# Reading a two-helix minibinder, substitution by substitution

The starting design is a 67-residue minibinder that lays two helices against its target, a large polyvalent protein-associated domain-containing protein from Bacillota.

Target: MNENAKTKLVLEYTGMDDFSCPVYKDQFGKLWKDIDLGKEPEPNLYSLSFNHIDGEPSHPIQQEYTFHPAPYQRSSYEFEYRMLSKLQSDCEYYLGYGNRSPSILCNHSVQNHIARMKELWNGFPTDQKPEWLTWEQLLQYEKVMTETGIPVKNCSD

Starting design: MFLDLSGFNEMERKYLMRLYELAEEYEREIAEAAENGDEFLADMLESELERLEYKIKELYMAYPQEN

A model of the two together, with the target as the first chain:
């Protein structure tokens, strides 16, 4: 078995680049990008310039390959996942470095922000709920963000 | 954005078409958000669409065209 054709590549989905191309890593650490953006049954894999997630597609995959655990499957809820993820990040900012300023929140309101997150979360079918945000976590955000805790004064602006 | 892809190789055409299709998905979601009065969502998606449109233009100008 020679190096170029000897080993079937084992591809692990590692995430997307900034333009929604699924990115895979093989067992040798090489990155591959699906230029069909996950819209076909079989990905259309290309190596990346400089082996970086931000690299442009360069050469088509020549090796046989398999996926572990599975290939990326694009969800019809992809935009809803992105929205909810952004809203969660805003909660974390509000509770941390944002010093409970509502300026980054939806309509500048904790109430509106949480209501929007609940609307999105409830809109997912049971088997499509995000694994990275449970209902319990969402309720915890609501509790902590609406609590009248110790006042935090802005440092001199 | 209308793209004439006839001068590009197969990979370039496929990739640009997929990115353009994604831009159309963003446009539909923006229109829905605007219809629902959701300015926050519409603004967030418009920002993402602008980045995507810049990427498409950048590739279109960078890829060599065959005659």
């Amino acid at each position: 078995m020679n190096e170029n054709a000897k080993t079937k590549l084992v591809l692990e989905y590692t995430g997307m680049d900034d333009f929604s191309c699924p990115v895979y890593k093989d067992q040798f650490g090489k990155l591959w990008k699906d230029i069909d953006l996950g819209k076909e049954p079989e990905p259309n894999l290309y190596s990346l310039s400089f082996n970086h997630i931000d690299g442009e597609p360069s050469h088509p995959i020549q090796q046989e390959y398999t996926f572990h655990p599975a290939p990326y499957q694009r969800s019809s809820y992809e935009f809803e996942y992105r929205m909810l993820s952004k809203l969660q990040s805003d909660c974390e900012y509000y509770l941390g470095y944002g010093n409970r300023s509502p300026s980054i929140l939806c309509n500048h309101s904790v109430q509106n922000h949480i209501a929007r997150m609940k609307e999105l979360w409830n809109g997912f079918p049971t088997d499509q709920k995000p694994e990275w945000l449970t209902w319990e976590q969402l309720l915890q955000y609501e509790k902590v963000m609406t609590e009248t805790g110790i006042p935090v004064k802005n440092c001199s602006d | 954005m209308f793209l004439d892809l006839s001068g590009f190789n197969e990979m370039e055409r496929k990739y640009l078409m997929r990115l353009y299709e994604l831009a159309e998905e963003y446009e539909r979601e923006i229109a829905e958000a605007a219809e629902n009065g959701d300015e926050f969502l519409a603004d967030m998606l418009e920002s993402e669409l602008e980045r995507l449109e810049y990427k498409i233009k950048e590739l279109y100008m960078a890829y060599p065209q065959e005659n």

On the binder's first helix, M11 and Y15 rest against target I35, K14 and R18 pair with target D36, and Y26 touches target F79. On the second, F40, L41 and M44 cover the target helix bearing M83 and L87, while K55 reaches target F19 and E56.

All structures and binding effects here are computed, and none has been tested experimentally. Each mutant is built on the best design so far, the incumbent, and compared with it. Substitutions are always in the binder.

## M11I and L19F

Would you expect this pair to destabilise the complex?

Result: Yes, it is likely destabilised. In the first helix, I11 trades methionine's contacts with target I35 and Y46 for P57 and S58, while the bulkier ring at 19 presses on target F19 and L37. The pose shifts, and binder Y26 loses target F79 and R82. Either change in shape could be responsible.

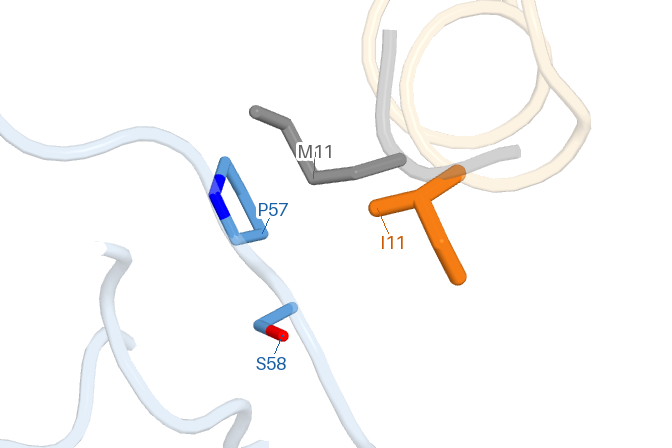
M11I near target P57 and S58, with the old binder overlaid on the new pose, the old side chain gray, the new orange and target residues blue. These views use one predicted model apiece and draw its polar contacts as dashes; the discussion ignores those that don't recur across predictions.

## R18N and L41M

Would this mutant be preferred over the incumbent?

Result: Yes, it is predicted to bind better, and becomes the incumbent. Arginine's salt bridges to target D36 and E40 give way to asparagine's hydrogen bonds with D36 and the I35 backbone. A short amide plausibly suits this close approach to the target loop. M41 keeps leucine's contact with target M83, and binder E48 gains a salt bridge to target R82. The credit cannot be divided.

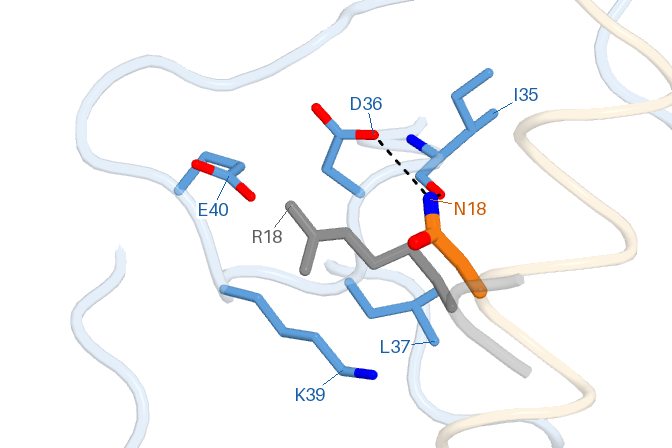
R18N beside target I35, D36, L37 and E40.

## Y26W and K55N

Does this mutant outperform the incumbent?

Result: No, it is expected to fall far short. Tryptophan keeps target F79 and adds R82, although binder E48 loses its pairing with that arginine. On the second helix, N55 still touches target F19 but has no charge to offer E56. That lost salt bridge is a suspect, as is the larger ring.

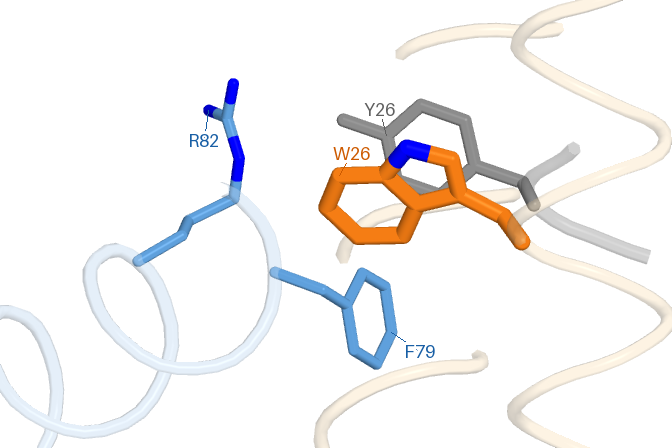
Y26W with target F79 and R82.

## Y15D and M41I

Is this mutant predicted to bind more tightly, and so worth synthesizing?

Result: No, it is predicted to bind worse. Tyrosine fills a nonpolar patch formed by target C21, I35 and P57, which the small, charged aspartate hardly reaches. Since I41 still meets target M83, the missing ring seems the likelier cause.

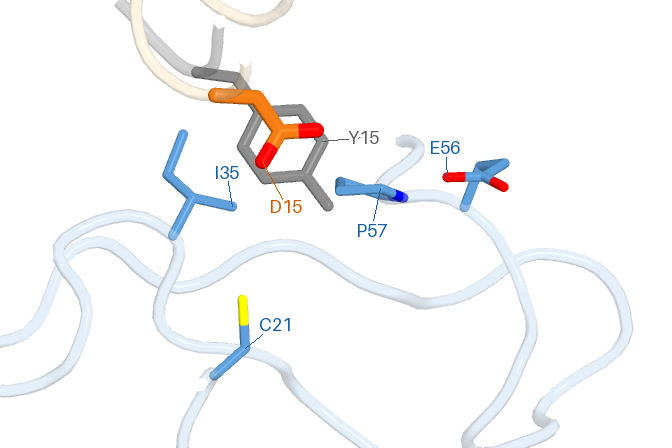
Y15D facing target C21, I35 and P57.

## F40L and L52T

Are these substitutions predicted to favour binding or disfavour it?

Result: They strongly disfavour it in the model. Phenylalanine spans target M83, K86, L87 and C106, whereas leucine retains only C106. Position 52 merely grazes target F19 before and after. The loss of broad aromatic coverage is the natural inference, though threonine may also weaken the second helix.

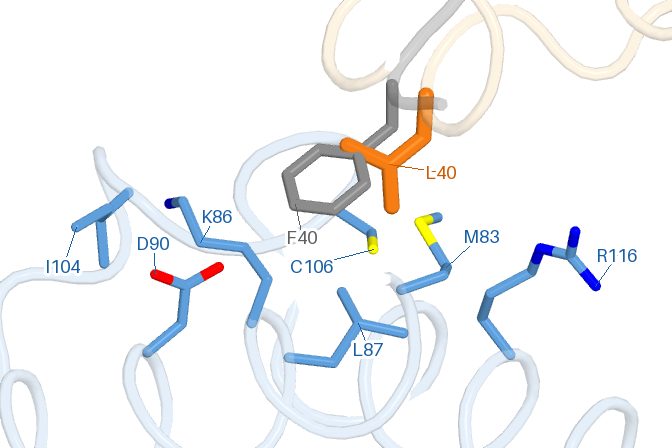
F40L among target M83, K86, L87 and C106.

## N18S and M41K

How does this mutant fare against the incumbent?

Result: About equally, by prediction, so the incumbent stays. Serine keeps the hydrogen bond to the target's I35 backbone but drops the one to D36. Lysine lays its hydrocarbon stem on target M83 and adds a salt bridge to E80. Each may be tolerated, or a gain may mask a loss.

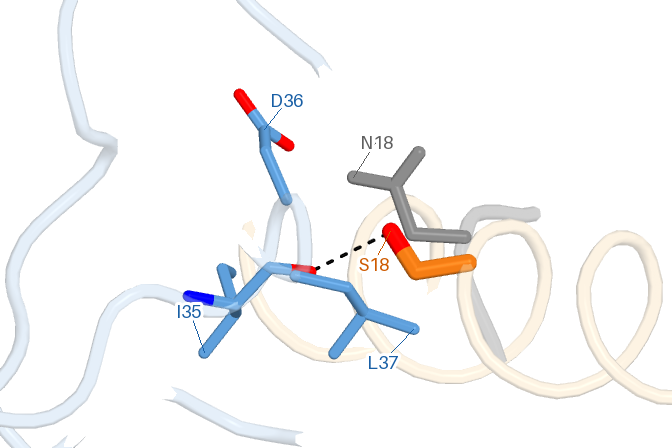
N18S next to target I35, D36 and L37.

## E25L and K55F

Would you expect this pair to destabilise the complex?

Result: Yes, the predicted loss is large. Leucine exchanges glutamate's salt bridges with target K39 and R74 for contact with F79. Phenylalanine at 55 stays on target F19 but cannot pair with E56. Nonpolar packing appears a poor replacement for charge pairing at one or both sites.

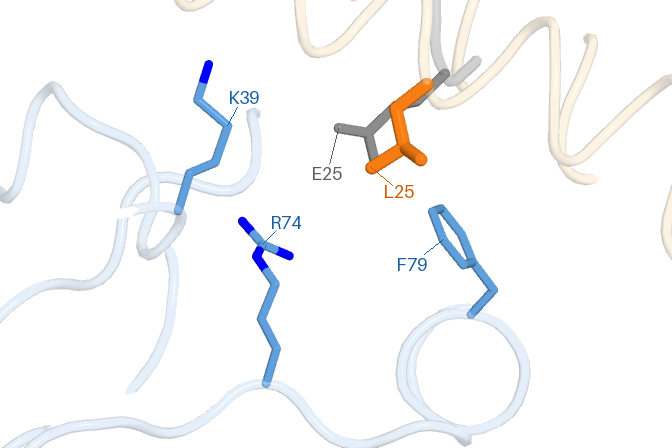
E25L with target K39, R74 and F79.

## E21V and L45V

Would this mutant be preferred over the incumbent?

Result: No, neither is predicted to bind better, and the incumbent stands. On the first helix, V21 gives up glutamate's salt bridge to target K39, while V45 reaches target F79 as leucine does. This suggests that the salt bridge is dispensable and that position 45 can be smaller.

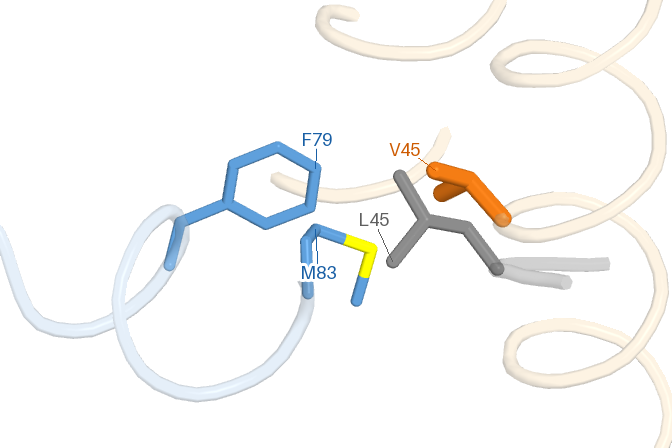
L45V near target F79 and M83.

## D38T and K55R

Does this mutant outperform the incumbent?

Result: No, it underperforms in the model. In the loop between the helices, threonine loses aspartate's salt bridge to target R116 and only brushes E119. Arginine preserves lysine's contacts with target F19 and E56. Suspicion therefore falls on the loop, although R55 is not tested alone.

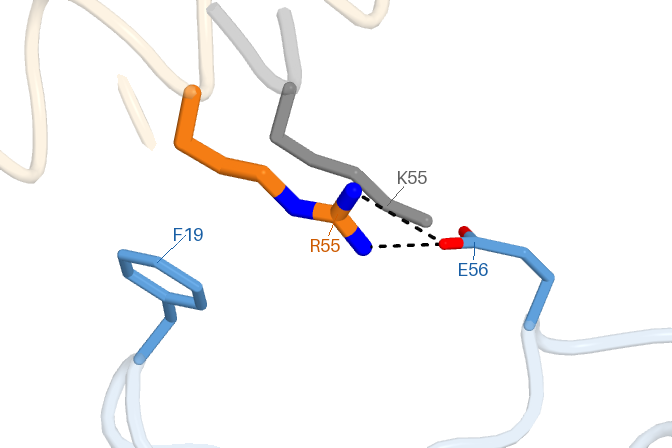
K55R against target F19 and E56.

## E48D and A62Q

Is this mutant worth making, judging by its predicted binding?

Result: Probably not, as predicted binding looks unchanged. Aspartate is shorter than glutamate yet still pairs with target R82. Position 62, late in the second helix, makes no lasting target contact with either side chain. Neither is carried forward.

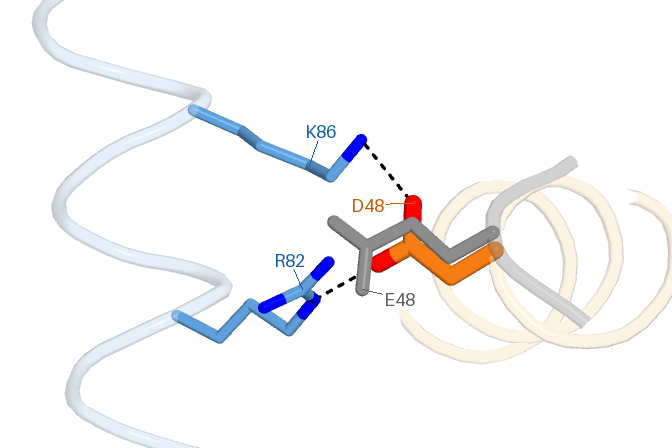
E48D beside target R82 and K86.

## L19T and E21R

Is this pair expected to favour binding or disfavour it?

Result: It is predicted to disfavour binding heavily. Threonine loses leucine's contact with target L37, arginine loses the pairing with target K39, and binder Y15 slips off target C21. Removing the charge at 21 seemed tolerable with valine, so the trouble may be reversing it near a lysine, losing the leucine, or both.

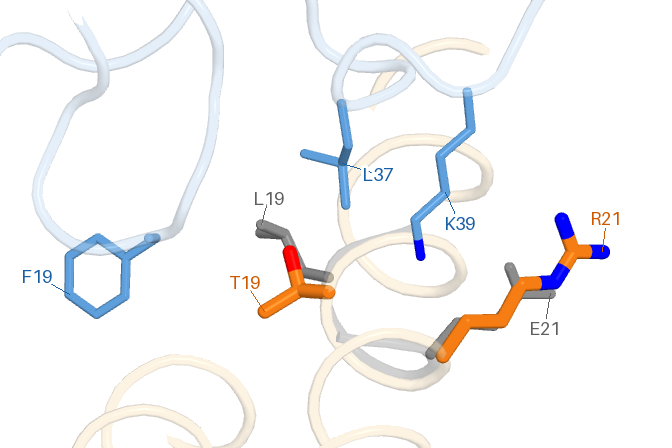
L19T and E21R near target F19, L37 and K39.

## N18L and R51M

How does this mutant compare with the incumbent?

Result: It fares far worse computationally. No reliable pose emerges, so its contacts cannot be read. Leucine's side chain cannot form the hydrogen bond to the target's I35 backbone that asparagine and serine share, which may matter. R51 only skims target F19 in the incumbent, but its replacement cannot be cleared.

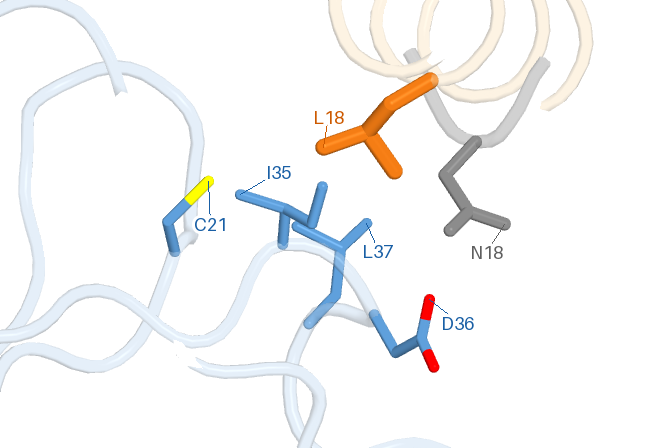
N18L with target I35, D36 and L37.

## E29V and K55I

Would you expect these substitutions to destabilise the complex?

Result: Yes, severely, according to the model. Valine on the first helix keeps contact with target F79, and isoleucine keeps target F19, but the salt bridge to E56 disappears. Asparagine, phenylalanine and isoleucine at 55 all accompany large predicted losses. Each has a companion substitution, yet the pattern argues for a positive charge here.

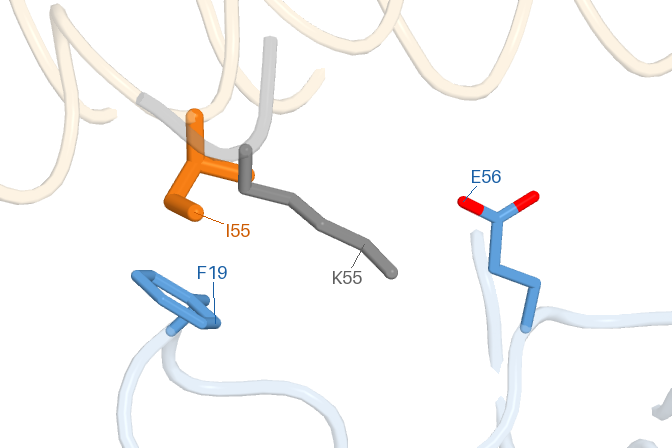
K55I facing target F19 and E56.

## L22S and E29Q

Would this mutant be preferred over the incumbent?

Result: No, the incumbent is expected to bind better. Serine is too short to cover target L37 as leucine does, and Q29 no longer rests on target F79. Binder E25, which lies between them, loses its salt bridges to target K39 and R74. This stretch of the first helix seems to lose its seating.

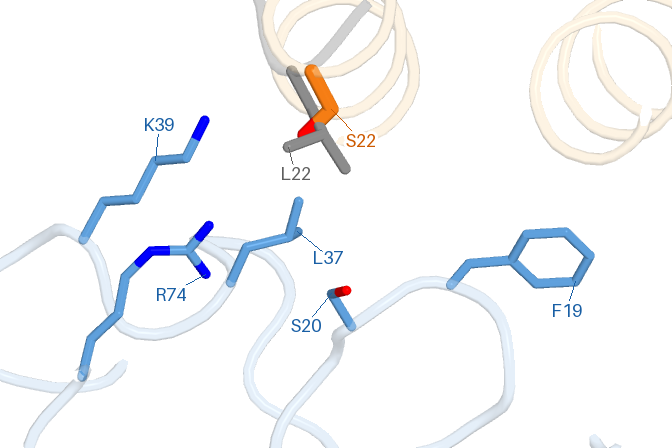
L22S near target L37, K39 and R74.

## K14R and L45A

Does this mutant outperform the incumbent?

Result: Yes, it is predicted to, and takes over as incumbent. Arginine keeps the salt bridge to target D36 and also packs against it, perhaps helped by its broad, flat tip. Alanine still touches target F79. Binder M44 now reaches target L87, and E48 pairs with target K86, while E25 lets go of K39. Less bulk at 45 may let the second helix settle, though valine brought no evident gain and neither substitution is isolated.

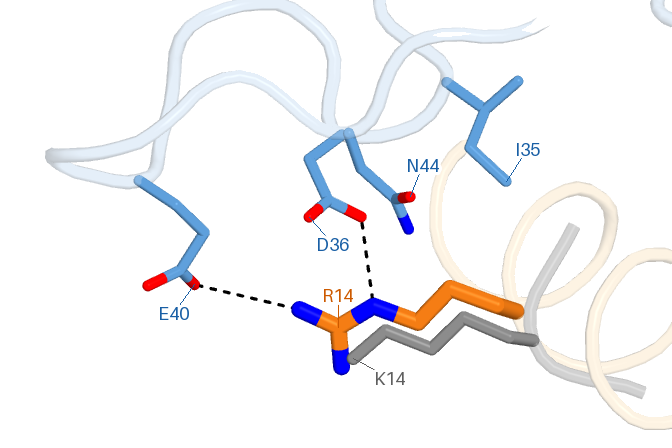
K14R beside target D36, E40 and N44.

## E25G and Y26W

Would predicted binding make this mutant worth synthesizing?

Result: No, it is expected to bind worse. Glycine removes the salt bridge to target R74 and tends to loosen a helix. Tryptophan spreads across target F79, R82 and M83, but binder M41 and A45 lose F79. In both mutants carrying W26, its extra contacts come with weaker predicted binding.

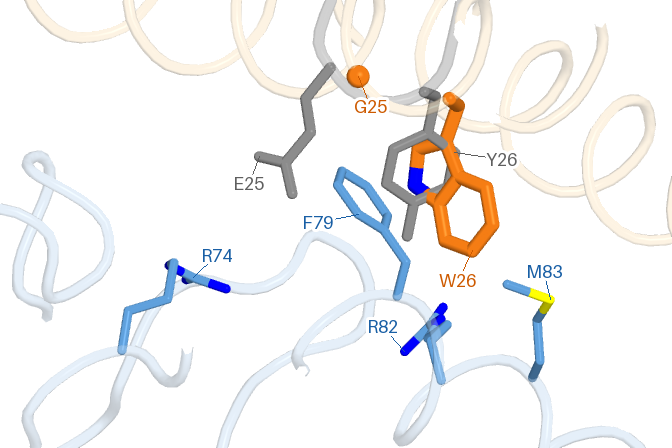
E25G and Y26W with target R74, F79, R82 and M83.

## What this target wants

The best design carries K14R, R18N, L41M and L45A. It has a confidently modelled interface and is predicted to bind better than the start.

Final design: MFLDLSGFNEMERRYLMNLYELAEEYEREIAEAAENGDEFMADMAESELERLEYKIKELYMAYPQEN

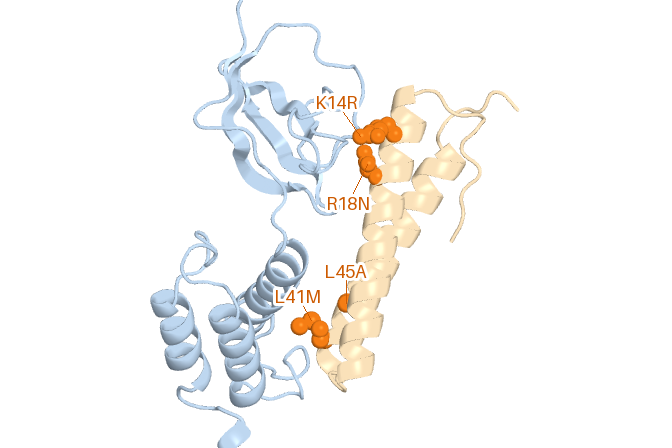
The final complex, with the target pale blue, the binder pale orange and side chains that differ from the start as orange spheres.

Because substitutions come in pairs, lessons about single positions are inferences. Along the first helix, the predictions favour M11 and aromatic Y15 against target I35 and P57, arginine at 14 for target D36, a short hydrogen-bonding side chain at 18, and leucines at 19 and 22 near target L37.

Along the second, they favour aromatic F40 and flexible M41 and M44 over the target's M83 and L87 surface, with room for a small residue at 45. They also favour matched charges: binder E25 with target R74, D38 with R116, and K55 with E56. Positions 48 and 62 accept the changes tried.

The predictions advise against shrinking Y15, L22 or F40, making 18 nonpolar, placing a positive charge at 21, enlarging Y26 to tryptophan, or removing the charge at 25, 38 or especially 55.